# Redesigning a nanobody against a Eucalyptus S-protein homolog

The target is an S-protein homolog from Eucalyptus grandis.

Target sequence: MVDEPVVSVVSALPKGSQAMQIRCKRDGSTAAVIDQALSAGQGCSWAATEKALYRCEAVWARKFAAWEAFQPSRDAGQARVLWRVTEEGFFLRVNGTGWVRKAVWETE

Starting nanobody (both chains are numbered sequentially, without an antibody numbering scheme): EVQLVESGGGLVQAGGSLRLFCAASGFTLSRQNIAWLRQAPGKRREWVALIAVFDLTVYADSVKDRFTISRDNAKNTVSLQMNSLKPEDTAIYFCARRRRGRFDLWGQGTQVTVSS

The predicted pose of the binder on its target:
Amino acid sequence: MVDEPVVSVVSALPKGSQAMQIRCKRDGSTAAVIDQALSAGQGCSWAATEKALYRCEAVWARKFAAWEAFQPSRDAGQARVLWRVTEEGFFLRVNGTGWVRKAVWETE
Amino acid sequence: EVQLVESGGGLVQAGGSLRLFCAASGFTLSRQNIAWLRQAPGKRREWVALIAVFDLTVYADSVKDRFTISRDNAKNTVSLQMNSLKPEDTAIYFCARRRRGRFDLWGQGTQVTVSS
């Protein structure tokens, strides 16, 4: 059985706020691997091809963002790639206990 | 060389509909964040709608559920369908490209006038 990295995105946006819309694609593909709404506390995930780049876009309230949710040079060799989305940005899980912000929301 | 050109503006009665078009030349819209903004007489330019690279959309509260932004990559255009128009929608409407947190390319605008 081939081990594929699992990429997960979890909304940590304020409870009761608008759901975040998220769409993720493998680079070069027209088909989305993720296309859904996430309420606060909800998450989504997909199995990544280890050598492929995956990009995501998100919309929440009147803000939007785009980021590289799986990047082979950064994430190869990881069984799990976990993102936490907050009002302050998009945080990647590091060292099993820490978070590093890799992207921010763009405002109007 | 690179341009955005708006069309489709005009005079319409309240409750009516219009469709605006934004055509790009010198570059393709398929990998661009494109927005519609508007400026009413005596007011500052305000954001109306944005379509992102993967076609997620963002709307100002005042137009949500009445306006729809969409992209046609084959025609290299972005459009704004405006339904249930109100006199307060009267404005010059601009198409703009958003990159790196700012609008770096603008069309000249198209006038929309909604009569009561």

Every structure and binding outcome here is a computed prediction, and none comes from an assay.

## F to M at position 54, D to Q at 55, T to A at 57, Y to L at 59

Do these four replacements reduce predicted binding to the target?

Yes, they reduce it, so the starting design remains the current lead. All four lie in the binder's CDR2. Its F54 rests against target R23, K25, R55, C56 and E57, with backbone hydrogen bonds to R23 and E57. Methionine keeps all of this, while the other three positions only graze the target before and after. The contacts don't explain the drop.

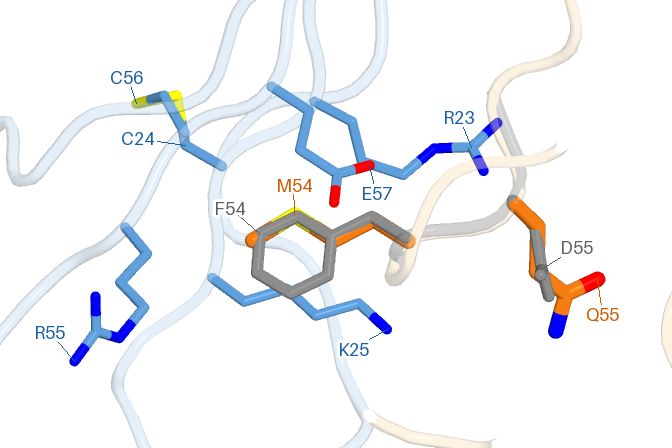
F to M at position 54 and D to Q at 55 near target R23, K25, R55 and E57, with old side chains gray, new ones orange and target residues blue. Only one of the repeated predictions is pictured each time, with dashes for its possible hydrogen bonds; a bond that most other predictions lack is treated as absent in the text.

## L to V at position 50, F to M at 54, V to F at 58

What is the best estimate: does this mutant strengthen, weaken or preserve binding?

It weakens binding greatly, by this estimate, and cannot be placed reliably on the target. In the current lead, binder L50 touches target F64, and binder V58 meets target V59 and R62. Shortening one side chain and enlarging the other may spoil that fit, though the methionine could also contribute.

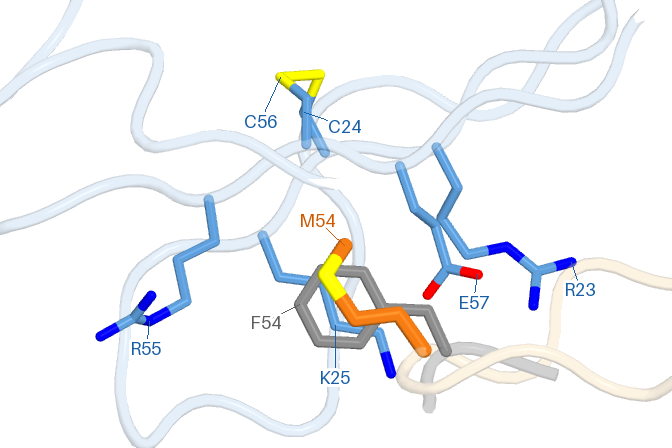
F to M at position 54, with target R23, K25, R55 and E57.

## Y to F at position 59

Is this replacement expected to enhance or reduce affinity?

It is expected to do neither, and the current lead stays. Binder position 59 only brushes target R62 with either ring, so the tyrosine hydroxyl seems to add little.

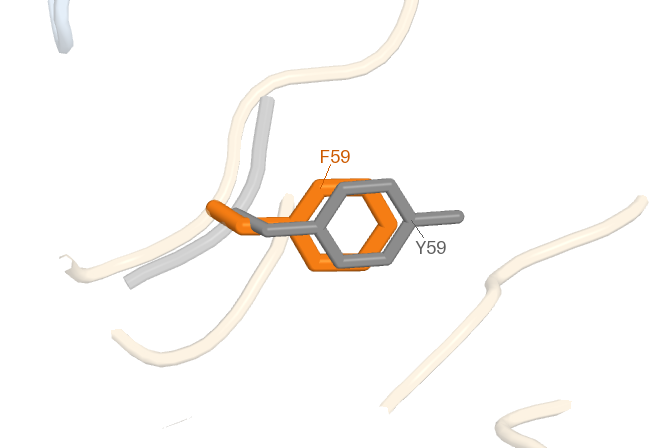
Y to F at position 59, with no target residue close enough to draw.

## N to S at position 33, F to M at 54, D to P at 55, L to A at 56

Is this mutant predicted to bind less well than the current lead?

Yes, it is predicted to bind much less well, and no dependable complex emerges. Binder N33, in CDR1, normally touches target F64, while binder L56 spans target Q21, R23, E57, A58 and V59. Alanine would leave much of that surface uncovered, and proline could distort CDR2, but the four effects cannot be separated.

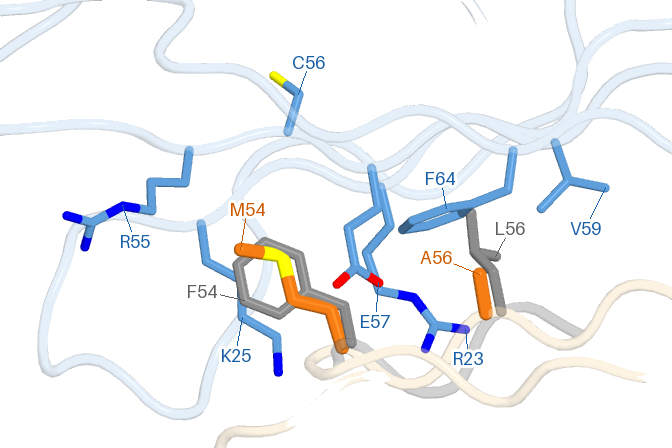
F to M at position 54 and L to A at 56, with target R23, E57, V59 and F64.

## N to P at position 33

Before ordering this mutant, should we expect it to bind better or worse than the current lead?

Better: predicted binding improves, and it becomes the current lead. Proline keeps the asparagine's contact with target F64, offering the ring a nonpolar neighbor. The binder's framework residue W47 also gains contact with target T107 and a backbone hydrogen bond to target E108. A stiffer CDR1 may help the nanobody settle into this position.

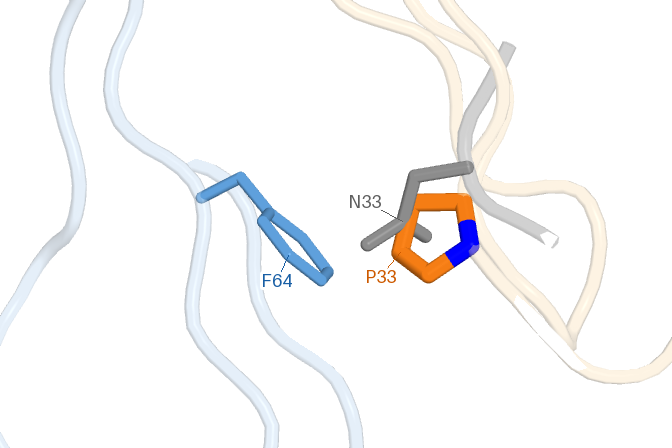
N to P at position 33, beside target F64.

## F to T at position 54

Should this mutant be classed as affinity-enhancing, affinity-reducing or neutral?

It is predicted to be strongly affinity-reducing. Threonine retains the backbone hydrogen bonds and adds a hydrogen bond to target E57, but no longer reaches target R55 or C56. Binder W47 also trades its new contacts for one with target R62. A small polar residue apparently cannot replace a ring lying across the hydrocarbon stems of the target's charged side chains.

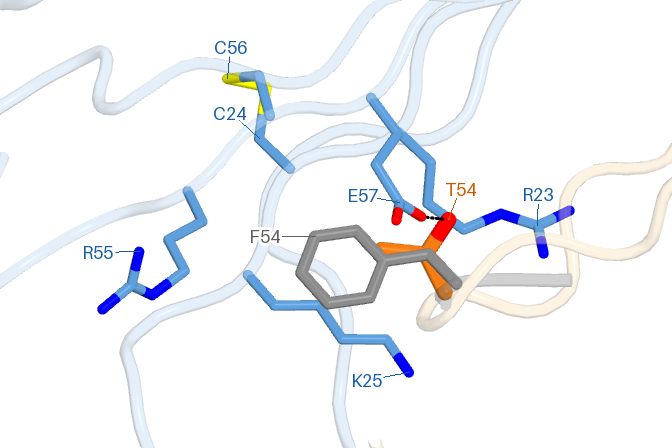
F to T at position 54, with target R23, K25, R55, C56 and E57.

## L to I at position 56

Does this replacement reduce predicted binding?

Yes, sharply. Isoleucine keeps target R23, E57 and V59 and picks up I22, but loses Q21 and A58. Binder W47 again gives up target T107 and its hydrogen bond to E108, gaining R62. Isoleucine is the same size as leucine but branches nearer the backbone, so shape probably matters here.

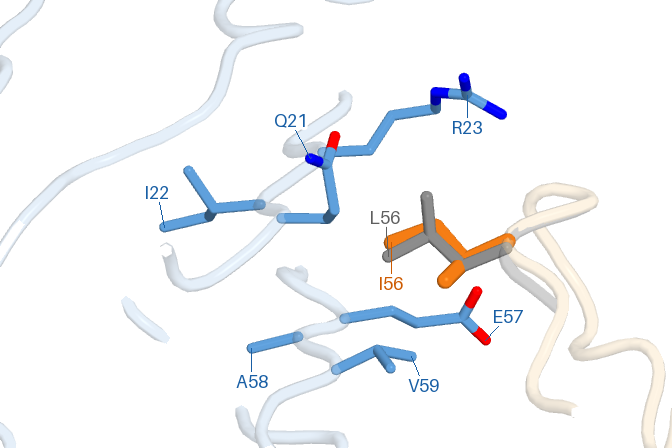
L to I at position 56, with target Q21, I22, R23, A58 and V59.

## A to L at position 52, D to N at 55, R to S at 98, F to K at 103

By the best estimate, do these replacements strengthen, weaken or preserve binding?

They strengthen it, by this estimate, and all four enter the current lead. In CDR2, L52 sits against target E57 and F64, which alanine scarcely reached. N55 stays peripheral but removes a negative charge near target E57. In CDR3, S98 forfeits arginine's salt bridge to target E106 and hydrogen bond to the T107 backbone, while K103 forms a salt bridge to E108 where phenylalanine had no lasting contact.

Binder L50 gains target E108, and binder V58 gains F64. Binder P33 leaves target F64, and W47 makes the same trade as before, so that shift need not be harmful. Fuller packing and the new charge pair plausibly help, though no replacement is isolated.

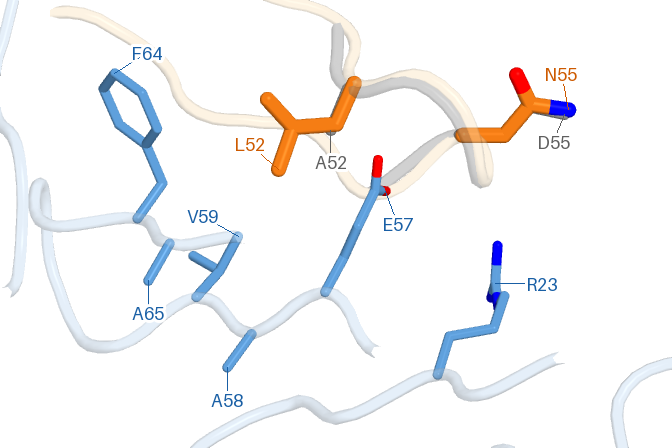
A to L at position 52 and D to N at 55, with target R23, E57 and F64.

## F to L at position 54, S to R at 98, K to L at 103

Is this combination expected to enhance or reduce affinity?

Neither is expected, so the current lead is unchanged. Binder R98 meets target F64 and pairs with E106, but L103 loses the salt bridge to E108. Binder L54 keeps the ring's contacts except target R55, and binder N55 adds a backbone hydrogen bond to R23. Gains and losses may cancel.

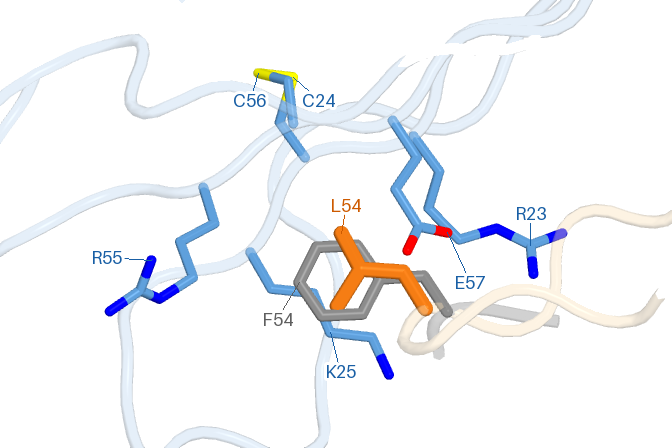
F to L at position 54, with target R23, K25, R55 and E57.

## N to G at position 55, R to N at 100, K to L at 103

Would one expect this mutant to bind less well than the current lead?

Yes, it is predicted to bind less well. Binder position 55 remains marginal, and N100 loses arginine's faint contact with target E106. L103 drops the salt bridge to target E108, which binder L50 also leaves. With no R98 to compensate, stripping positive charge from CDR3 is a likely cause.

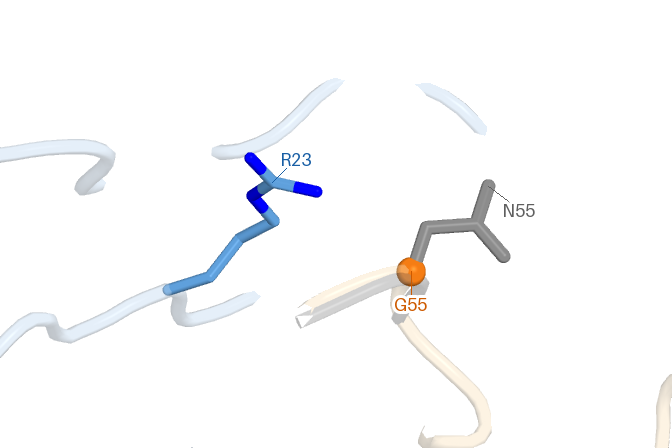
N to G at position 55, near target R23.

## L to H at position 52, F to L at 54, L to G at 56, Y to F at 59

If we ordered this mutant, should we expect better or worse binding?

Far worse is the prediction, and its placement on the target is uncertain. Histidine brings polarity to the binder's contact with target E57 and F64, while glycine removes the broadly engaged L56 side chain. These are likelier causes than the other two replacements, which have appeared in neutral mutants.

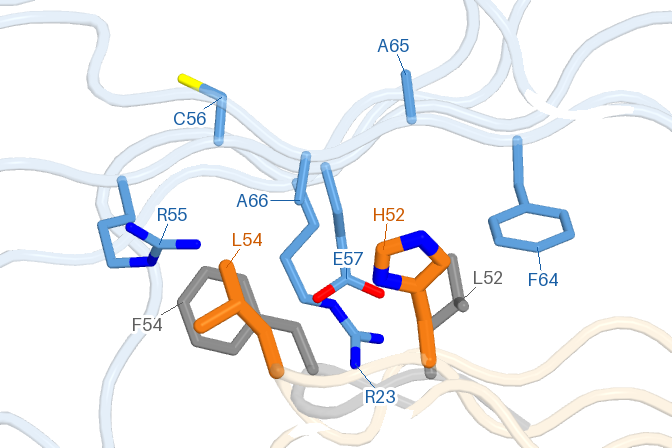
L to H at position 52 and F to L at 54, with target R23, E57 and F64.

## V to L at position 53, F to L at 54, V to I at 58, Y to F at 59

Which class fits this mutant: affinity-enhancing, affinity-reducing or neutral?

Affinity-reducing, by a wide predicted margin. Binder L53 preserves valine's backbone hydrogen bond to target E57. Binder L54 loses target R55, I58 loses R62 while keeping V59 and F64, and F59 drifts from R62. These modest changes don't fully explain so large a drop.

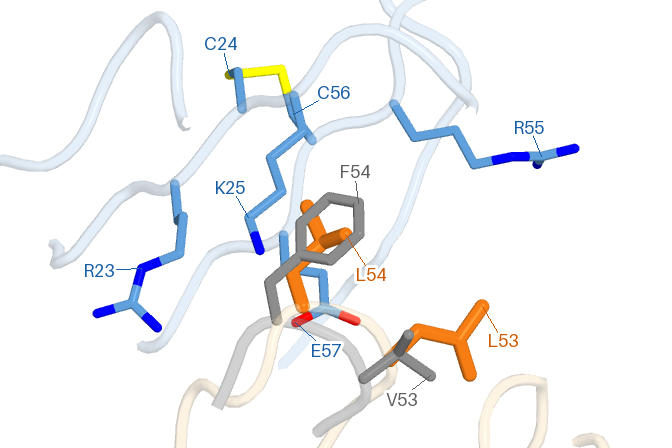
V to L at position 53 and F to L at 54, with target R23, R55 and E57.

## L to G at position 52, F to I at 54, L to I at 56, V to P at 58

Do these replacements reduce predicted binding?

Yes, severely. Binder G52 hardly reaches target E57 and F64, and P58 retains only V59. Binder I54 swaps target R55 for C24, while I56 loses R23 but gains F64 and a backbone hydrogen bond to E57. Binder L50 and K103 both let go of target E108. New contacts from binder P33 to target F64 and S98 to E106 apparently cannot offset the thinner CDR2 packing and broken salt bridge.

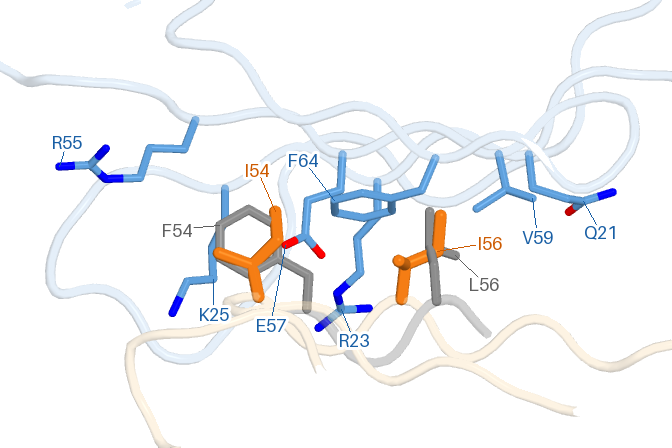
F to I at position 54 and L to I at 56, with target R23, R55, E57 and F64.

## T to P at position 28, P to N at 33, F to L at 54

Is this mutant estimated to strengthen, weaken or preserve binding?

It preserves binding, by this estimate, and the current lead stays. Neither CDR1 position holds the target before or after, so the proline at 33 may matter less than it once did. Binder L54 again loses only target R55, suggesting that leucine is a workable substitute.

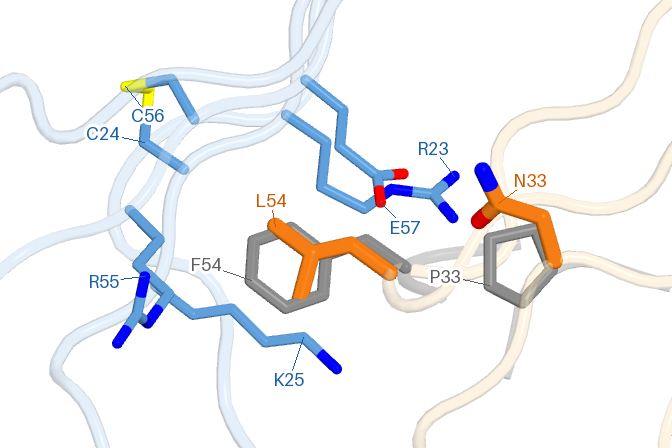
P to N at position 33 and F to L at 54, with target R23, K25, R55 and E57.

## S to G at position 30, S to R at 98, R to N at 100

Are these replacements expected to enhance or reduce affinity?

They are expected to enhance it, and all three join the current lead. Serine at binder position 98 only skimmed target E108, whereas arginine lies against F64 and forms salt bridges to E106 and E108. This time K103 stays too. Position 30 is off the interface, N100 gives up a slight touch on target E106, and binder L50 loses E108. Pairing R98 with K103 is the likeliest benefit, although it is not tested alone.

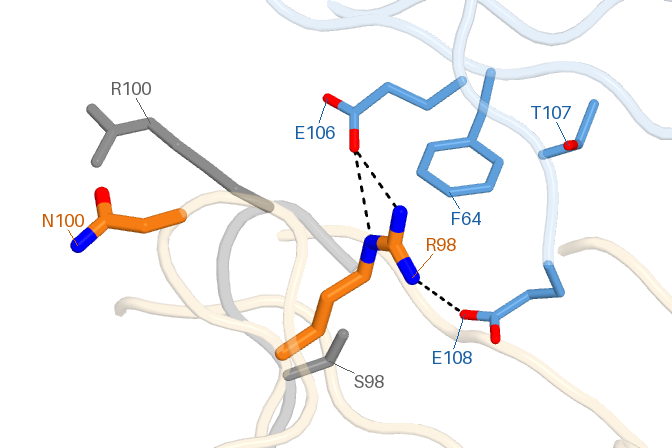
S to R at position 98 and R to N at 100, with target F64, E106, T107 and E108.

## A to I at position 35, L to I at 50, L to D at 56

Is this mutant expected to bind less well than the current lead?

Yes, far poorer binding is predicted, with no trustworthy bound arrangement, so the current lead stands. Aspartate puts a negative charge where binder L56 lay against target E57 and V59, which probably costs packing and adds repulsion. The isoleucines may also crowd position 35, at the fringe of target E108, or disturb binder L50's contact with F64.

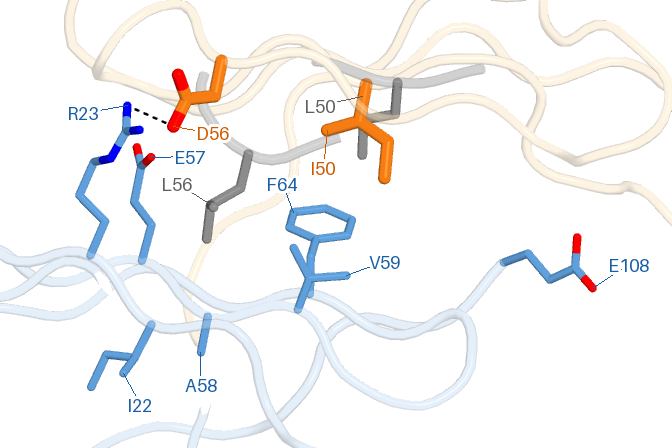
L to I at position 50 and L to D at 56, with target R23, E57, V59 and F64.

## What this target wants from a binder

The best design is predicted to bind far better than the start, with a confidently modelled interface. It carries G30, P33, L52, N55, N100 and K103, with the original R98 restored.

Final sequence: EVQLVESGGGLVQAGGSLRLFCAASGFTLGRQPIAWLRQAPGKRREWVALILVFNLTVYADSVKDRFTISRDNAKNTVSLQMNSLKPEDTAIYFCARRRNGRKDLWGQGTQVTVSS

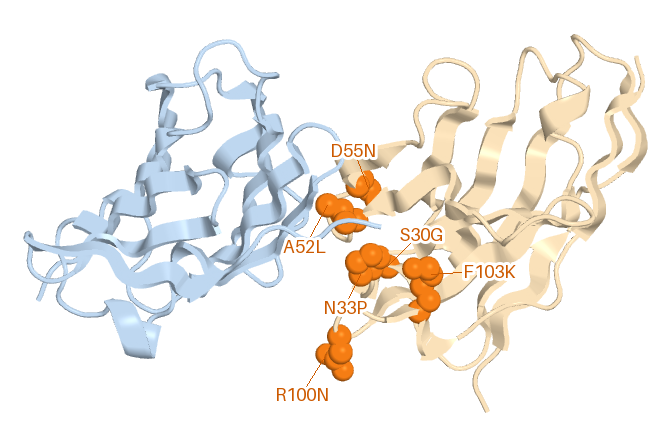
The final complex, with the target pale blue, the binder pale orange and side chains that differ from the start as orange spheres.

The predictions favor a hydrophobic CDR2 laid along the target's strands, with the backbone of binder V53 bonded to target E57 and that of F54 to R23 and E57. Position 54 prefers a large nonpolar side chain, with phenylalanine retained and leucine apparently tolerated. Position 56 prefers leucine, even over isoleucine. Binder L50, L52 and V58 gather around target F64, and every mutant replacing one of them suffers a large predicted loss, though always alongside other replacements.

At the target's acidic tail, the predictions favor positive charge in CDR3: binder R98 for E106 and E108, and K103 for E108. The framework adds support, with binder W47 against target E108 and D61 in a salt bridge with target R62.

The changes to avoid, on these predictions, are a small polar residue at binder position 54, any shrinking or reshaping of L56, and leaving the acidic tail without a positive partner.